The target is a LysR-family transcriptional regulator from Enterobacterales: MSKDKAITLESLRVMDAIDRRGSFAAAADELNRVPSALSYTMQKLEEDLDVVLFDRSGHRTKFTNVGRMLLERGRILLEAADKLTSDAEALARGLGATYYDCV

The starting binder is an antibody Fv: VH: QVQLQQSGPRLVRPSQTLSLTCAISGDSITSSTLRWSWIRQSPSRGLEWLGRTSYYSRWLNDYAVSVKSRITVNPDTSRNQFTLQLNSVTPEDTALYYCARSNIGLLGPPYAFDYWGQGTLVTVSS VL: QSALTQPASVSGSPGQSITISCTGTSSDVEDLYFLSWYQQHPDKAPKVLLYEATKRPSGVSSRFSGSKSGNTASLTISGLQAEDQADYHCSSYTSSPIYVFGGGTKLTVL

The site is mostly helical, spanning target Phe63 to Glu79, with Asp16 and Arg20 alongside. It mixes hydrophobic residues, such as Met69 and Ile76, with charged ones, such as Arg68, Glu72, Arg73 and Arg75. At the start, the light chain covers the stretch from Thr64 to Glu72, while the heavy chain covers Met69 to Glu79 and reaches Arg20.

Residues are numbered sequentially along each chain, not by an antibody scheme. Every structure and every effect on binding here comes from computation, not experiment. Each step modifies the reference, meaning the best design so far, and is judged against it.

For light-chain phenylalanine 34 to tryptophan, the predicted binding outlook is negative. Phe34 rests against target Met69, and with tryptophan the complex has no dependable structure. The larger ring may not fit. The starting design remains the reference.

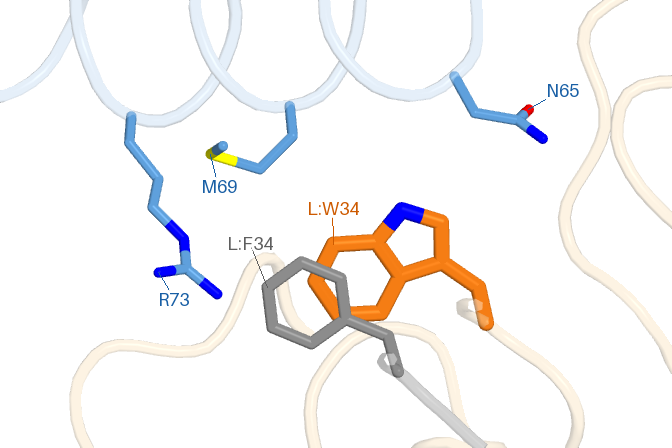
Light-chain phenylalanine 34 to tryptophan, with the old side chain in gray, the new one in orange, and target Asn65, Met69 and Arg73 in blue. In every panel, a dashed line is a polar contact in that particular model; the text counts only contacts that most of the models share.

The thing to know about heavy-chain arginine 35 to tyrosine, tyrosine 56 to aspartate and tyrosine 111 to asparagine, with light-chain serine 95 to tryptophan, is that together they greatly weaken the predicted interaction. In the reference, the two tyrosines lie against target Arg75 and Met69, Ser95 hydrogen-bonds to target Asn65, and Arg35 grazes target Glu72. The variant cannot be placed reliably, so lost aromatic packing and crowding at position 95 are only plausible causes.

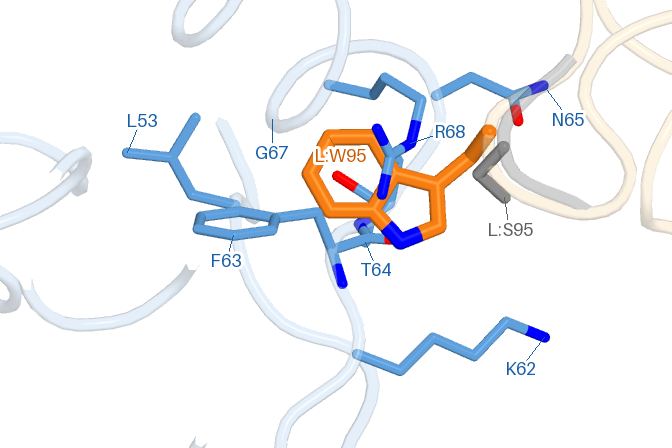
Light-chain serine 95 to tryptophan, overlaid on the earlier design's pose, near target Phe63, Thr64, Asn65 and Arg68.

Set against the reference, heavy-chain isoleucine 104 to leucine, with light-chain aspartate 28 to glutamate and serine 95 to glycine, roughly matches it in predicted binding. Leucine keeps isoleucine's contacts with target Glu72, Arg73 and Ile76. Both light-chain positions keep their backbone hydrogen bonds to target Asn65, which may explain why losing serine's side-chain bond is tolerated. The reference stays.

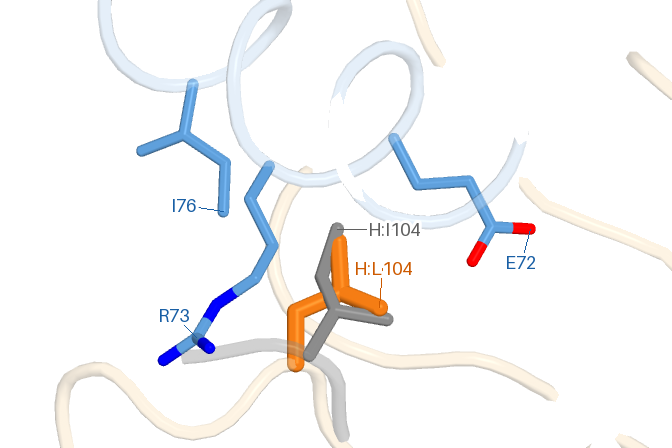
Heavy-chain isoleucine 104 to leucine, with target Glu72, Arg73 and Ile76.

Consider heavy-chain serine 102 to valine, asparagine 103 to arginine and proline 110 to methionine, plus light-chain isoleucine 98 to threonine, which together improve predicted binding. None of the new residues holds a steady contact, and position 98 lets go of target Arg68.

The gains appear elsewhere. In CDR-H3, the third heavy-chain binding loop, Leu106 takes over from Ile104 in making a backbone hydrogen bond to target Arg73, and also settles against target Leu77. Heavy-chain Tyr56 reaches target Leu78. The loop seems to reseat itself, though no single substitution can be credited. All four enter the reference.

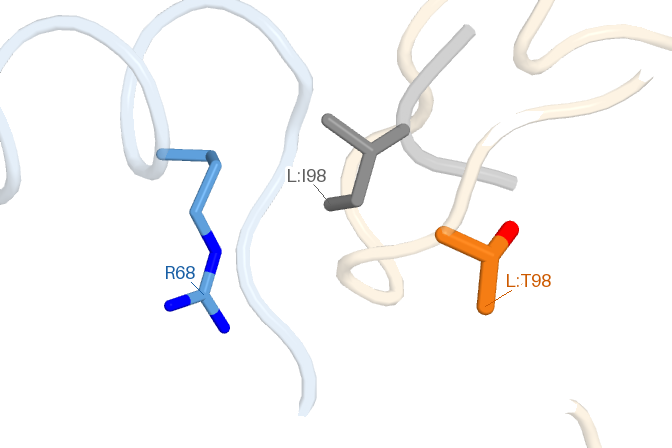
Light-chain isoleucine 98 to threonine, with target Arg68.

With heavy-chain leucine 106 to isoleucine, and light-chain phenylalanine 34 to valine and threonine 94 to leucine, predicted affinity falls far below the reference. Beforehand, Leu106 nestles among target Arg73, Ile76 and Leu77, Phe34 meets target Asn65, and Thr94 is peripheral. No trustworthy arrangement emerges afterward. Altered branching at 106 or the missing ring at 34 could each spoil the fit.

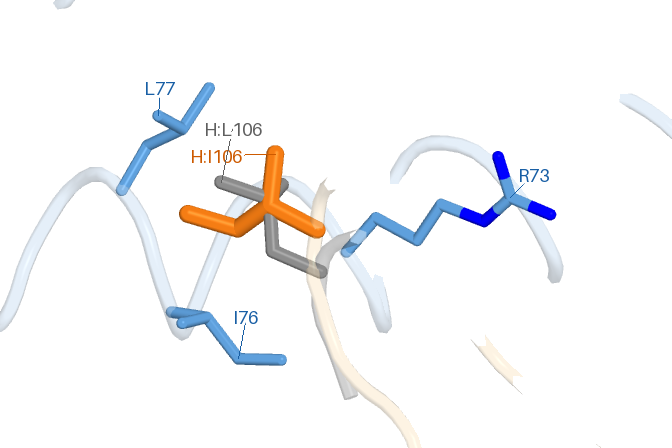
Heavy-chain leucine 106 to isoleucine, with target Arg73, Ile76 and Leu77.

For heavy-chain tyrosine 56 to arginine, the computed binding outlook is strongly negative. This CDR-H2 ring lies against target Asp16, Arg75 and Leu78, and without it the antibody's placement becomes uncertain. Arginine probably fails by removing a broad packing surface, and perhaps also by putting a positive charge beside Arg75.

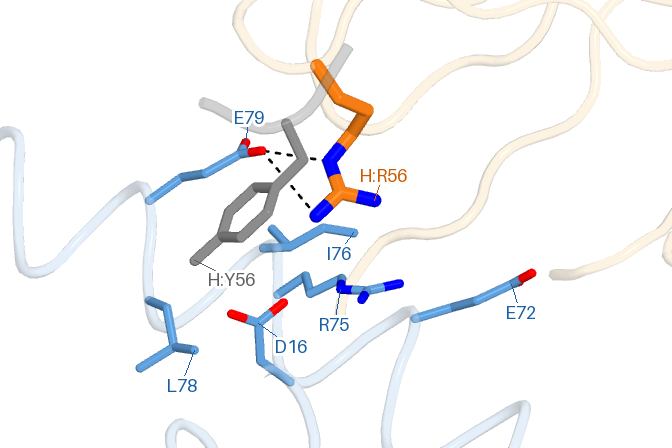
Heavy-chain tyrosine 56 to arginine, near target Asp16, Arg75, Leu78 and Glu79.

The thing to know about heavy-chain serine 32 to lysine is that it weakens the modelled interaction. Serine's hydrogen bond to target Glu79 becomes a salt bridge, but packing is lost elsewhere, including heavy-chain Tyr56 on target Leu78 and light-chain Tyr93 on target Glu72. Making room for the long side chain may shift the interface at a cost the charge pair cannot repay.

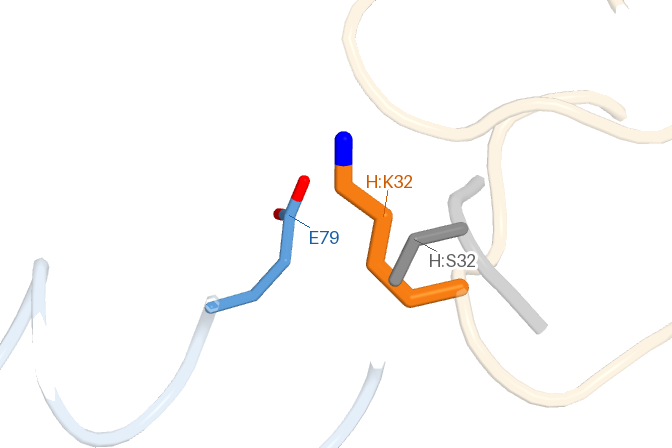
Heavy-chain serine 32 to lysine, with target Glu79.

Taken as a set, heavy-chain isoleucine 104 to valine, glycine 105 to aspartate, leucine 107 to valine and proline 109 to leucine are predicted to underperform the reference. Ile104's packing against target Glu72 fades to a glancing touch, and position 109 leaves target Arg73. Asp105 only brushes that arginine, and Val107 makes no lasting contact. Light-chain Glu52 gains a salt bridge to Arg73, apparently too little to offset the looser loop.

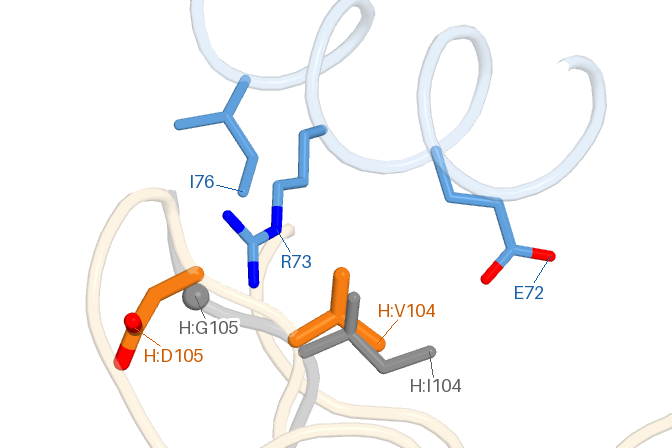
Heavy-chain isoleucine 104 to valine and glycine 105 to aspartate, with target Glu72, Arg73 and Ile76.

Consider heavy-chain leucine 106 to glutamine, which is expected to worsen binding. Glutamine only skims target Arg73, giving up leucine's backbone hydrogen bond there and its packing against target Ile76 and Leu77. Since this substitution comes alone, it is good evidence that the hydrophobic patch prefers leucine to a polar side chain of similar size.

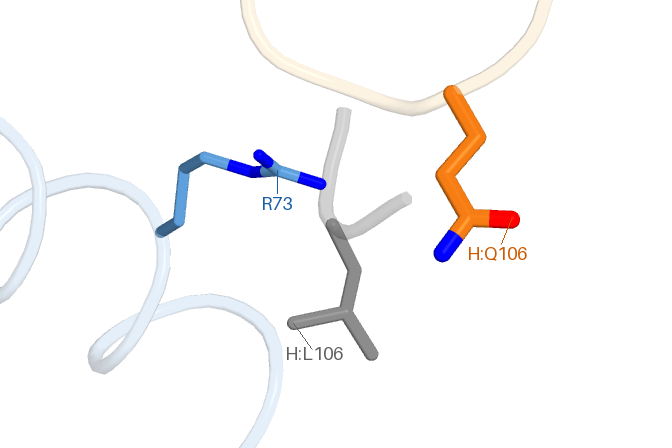
Heavy-chain leucine 106 to glutamine, with the old binder overlaid on the new pose beside target Arg73.

With heavy-chain isoleucine 104 to alanine and leucine 106 to aspartate, plus light-chain aspartate 31 to threonine and serine 95 to aspartate, computed affinity is sharply diminished. In the reference, the heavy-chain pair packs along target Glu72 to Leu77, Asp31 hydrogen-bonds to target Asn65, and Ser95 bonds to target Phe63, Asn65 and Arg68. The variant yields no credible structure. Charge on the hydrophobic patch is a likely problem, but both chains' footholds change at once.

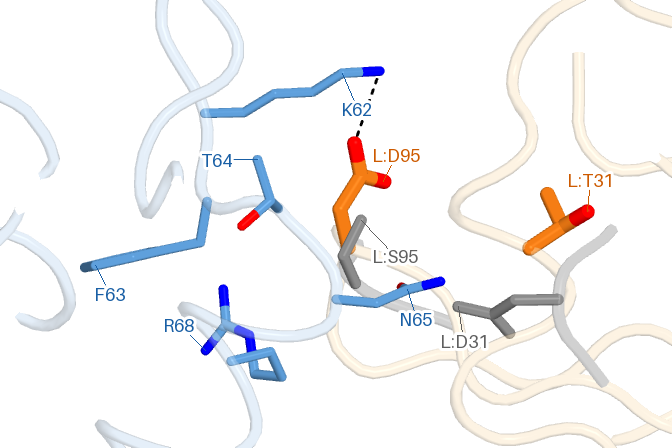
Light-chain serine 95 to aspartate and aspartate 31 to threonine, near target Phe63, Thr64, Asn65 and Arg68.

For heavy-chain threonine 33 to serine and glycine 108 to glutamate, with light-chain proline 57 to alanine, the predicted binding outlook is positive. Ser33 touches target Ile76 less than threonine does, and the other two positions have no stable contact before or after. Heavy-chain Tyr111 gains a hydrogen bond to target Glu72, while some packing elsewhere disappears. The contacts do not clearly explain the gain. All three substitutions join the reference.

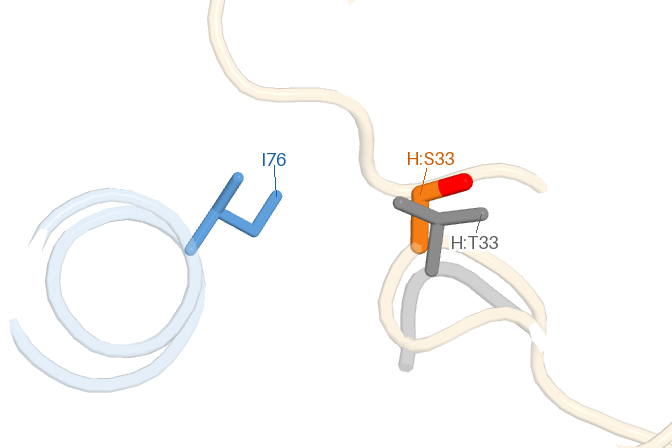
Heavy-chain threonine 33 to serine, with target Ile76.

The thing to know about heavy-chain tyrosine 56 to phenylalanine is that it leaves the predicted interaction about as strong. Phenylalanine stays on target Arg75 and also meets Asp16, Leu78 and Glu79. Next to the arginine result, this suggests that the ring matters and the hydroxyl is dispensable. The reference keeps tyrosine.

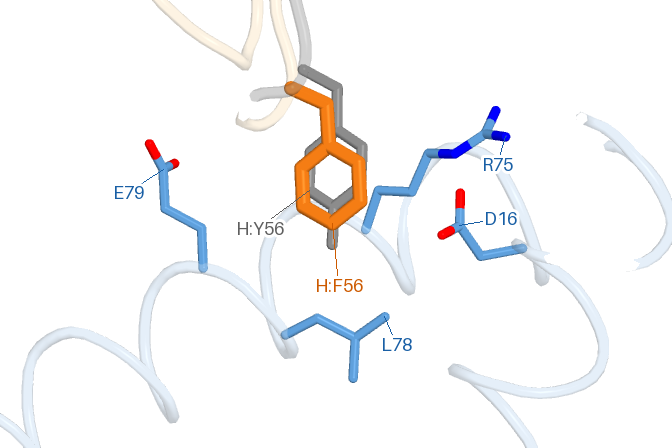
Heavy-chain tyrosine 56 to phenylalanine, with target Asp16, Arg75, Leu78 and Glu79.

Set against the reference, light-chain phenylalanine 34 to tyrosine comes out about level in computed binding. Phenylalanine presses against target Asn65 and Met69, whereas tyrosine just grazes Met69. Given the earlier tryptophan result, ring size may matter more here than the exact contacts. Phenylalanine stays.

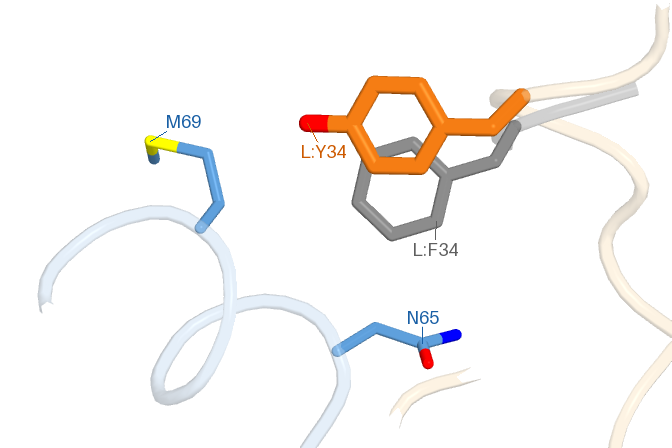
Light-chain phenylalanine 34 to tyrosine, with target Asn65 and Met69.

Consider heavy-chain serine 32 to histidine, arginine 58 to aspartate, isoleucine 104 to tyrosine and leucine 107 to tryptophan, which together make predicted binding far worse. The original residues sit by target Glu79, Arg20, Glu72 and Arg73, respectively, and their replacements cannot be located with confidence. Aspartate should relieve repulsion from Arg20, but three bulkier side chains may keep the antibody from seating on the helix.

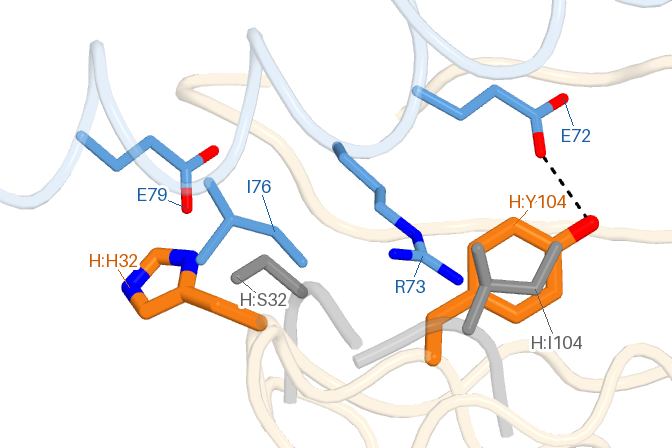
Heavy-chain isoleucine 104 to tyrosine and serine 32 to histidine, with target Glu72, Arg73, Ile76 and Glu79.

With heavy-chain arginine 103 to asparagine, a return to the starting residue, predicted affinity is essentially retained. Neither side chain engages the target steadily. The earlier gain from four substitutions therefore probably does not depend on Arg103, although it remains in the reference.

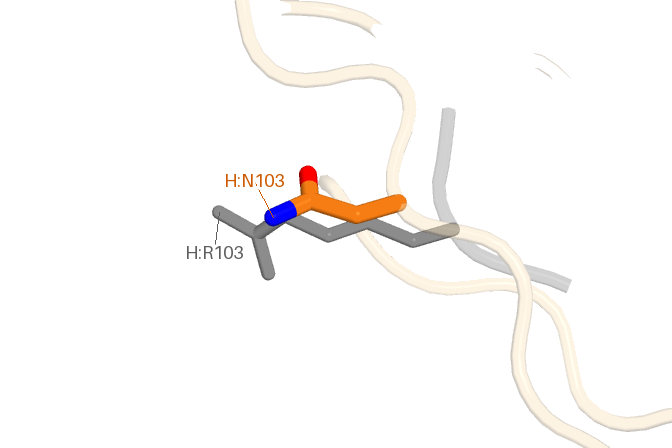
Heavy-chain arginine 103 to asparagine, with no target residue close enough to draw.

For light-chain tyrosine 99 to tryptophan, the modelled binding outlook is positive. This CDR-L3 position has no persistent target contact with either residue, and the only contact change is that heavy-chain Ile104 stops packing against target Glu72. That does not explain the gain, though the larger ring might brace the loops from within. Trp99 is carried forward.

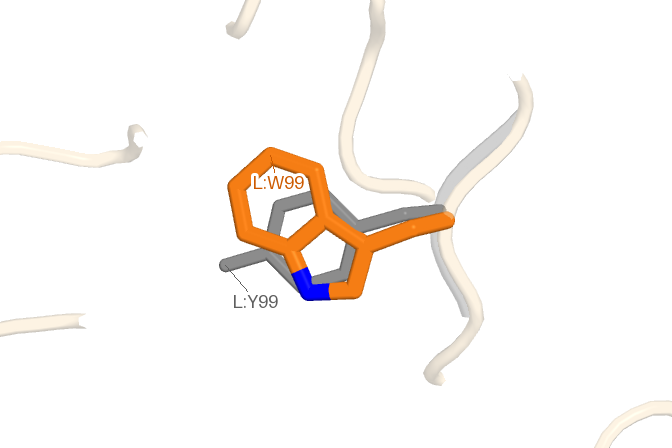
Light-chain tyrosine 99 to tryptophan, with no target residue near enough to show.

The thing to know about heavy-chain serine 33 to threonine, another reversal, is that it leaves predicted binding about where it is. Threonine restores packing against target Ile76, which serine only brushes, so that contact seems to count for little. The reference keeps serine.

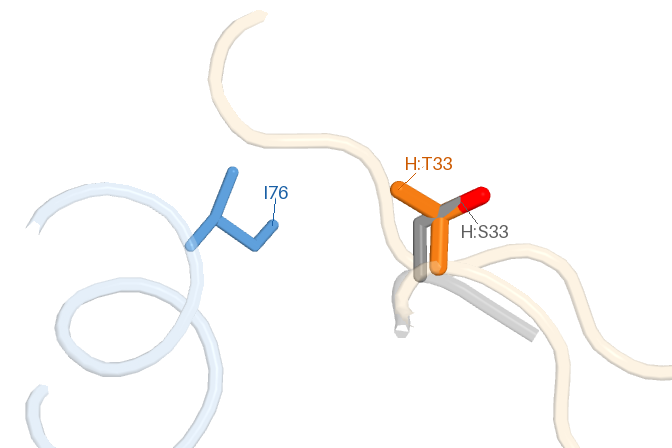
Heavy-chain serine 33 to threonine, with target Ile76.

As a set, heavy-chain arginine 52 to glutamate and arginine 58 to aspartate, with light-chain serine 96 to glutamate, are predicted to underperform the reference. Glu96 gains a salt bridge to target Lys62, but position 52 loses its bridge to target Glu72, and position 58 loses its packing against target Arg20 along with the repulsion. Heavy-chain Arg35 steps in to pair with Glu72. The charge reversal at 52 is a plausible cause, though it is not isolated, and the set is dropped.

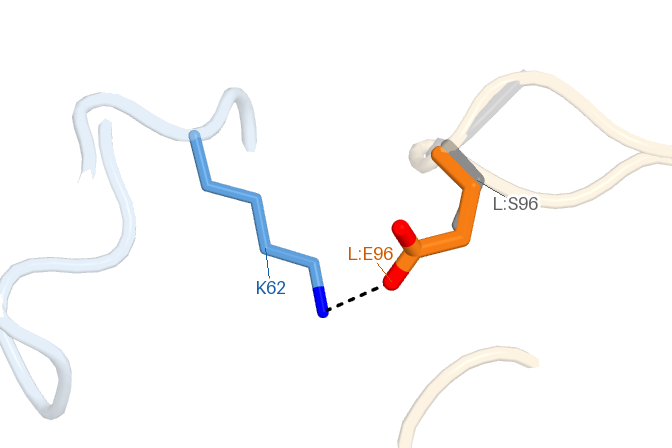
Light-chain serine 96 to glutamate, with target Lys62.

The best design overall is the one that gained light-chain Trp99: VH: QVQLQQSGPRLVRPSQTLSLTCAISGDSITSSSLRWSWIRQSPSRGLEWLGRTSYYSRWLNDYAVSVKSRITVNPDTSRNQFTLQLNSVTPEDTALYYCARVRIGLLEPMYAFDYWGQGTLVTVSS VL: QSALTQPASVSGSPGQSITISCTGTSSDVEDLYFLSWYQQHPDKAPKVLLYEATKRASGVSSRFSGSKSGNTASLTISGLQAEDQADYHCSSYTSSPTWVFGGGTKLTVL

It also carries heavy-chain Ser33, Val102, Arg103, Glu108 and Met110, and light-chain Ala57 and Thr98. Its predicted binding is far better than the starting design's, and its interface is modelled with moderate confidence.

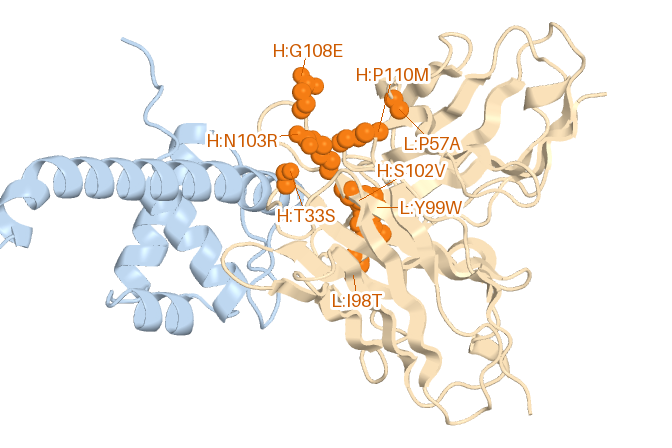
The whole final complex, with the target in pale blue, the binder in pale orange, and side chains that differ from the start as orange spheres.

Against this target, the predictions favor well-fitted packing along the helix. The clearest preferences are leucine at heavy-chain 106, against target Arg73, Ile76 and Leu77, and tyrosine or phenylalanine at heavy-chain 56, over target Arg75 and Leu78. Light-chain 34, beside target Met69, likewise suits phenylalanine or tyrosine, and heavy-chain 32 does better with a small hydrogen-bonding serine than with lysine opposite target Glu79.

The favored design also keeps polar contacts whose individual worth is untested. Heavy-chain Arg52 and Tyr111 and light-chain Tyr93 converge on target Glu72, while light-chain Asp31 and Ser95 hold the stretch from target Phe63 to Arg68.

The predictions disfavor polar or charged replacements at heavy-chain 56 and 106, tryptophan at light-chain 34, and several bulky additions at once, and a new salt bridge is no guarantee of improvement. They favor keeping the main contact residues and varying the positions behind and around them, which is where every gain here arises.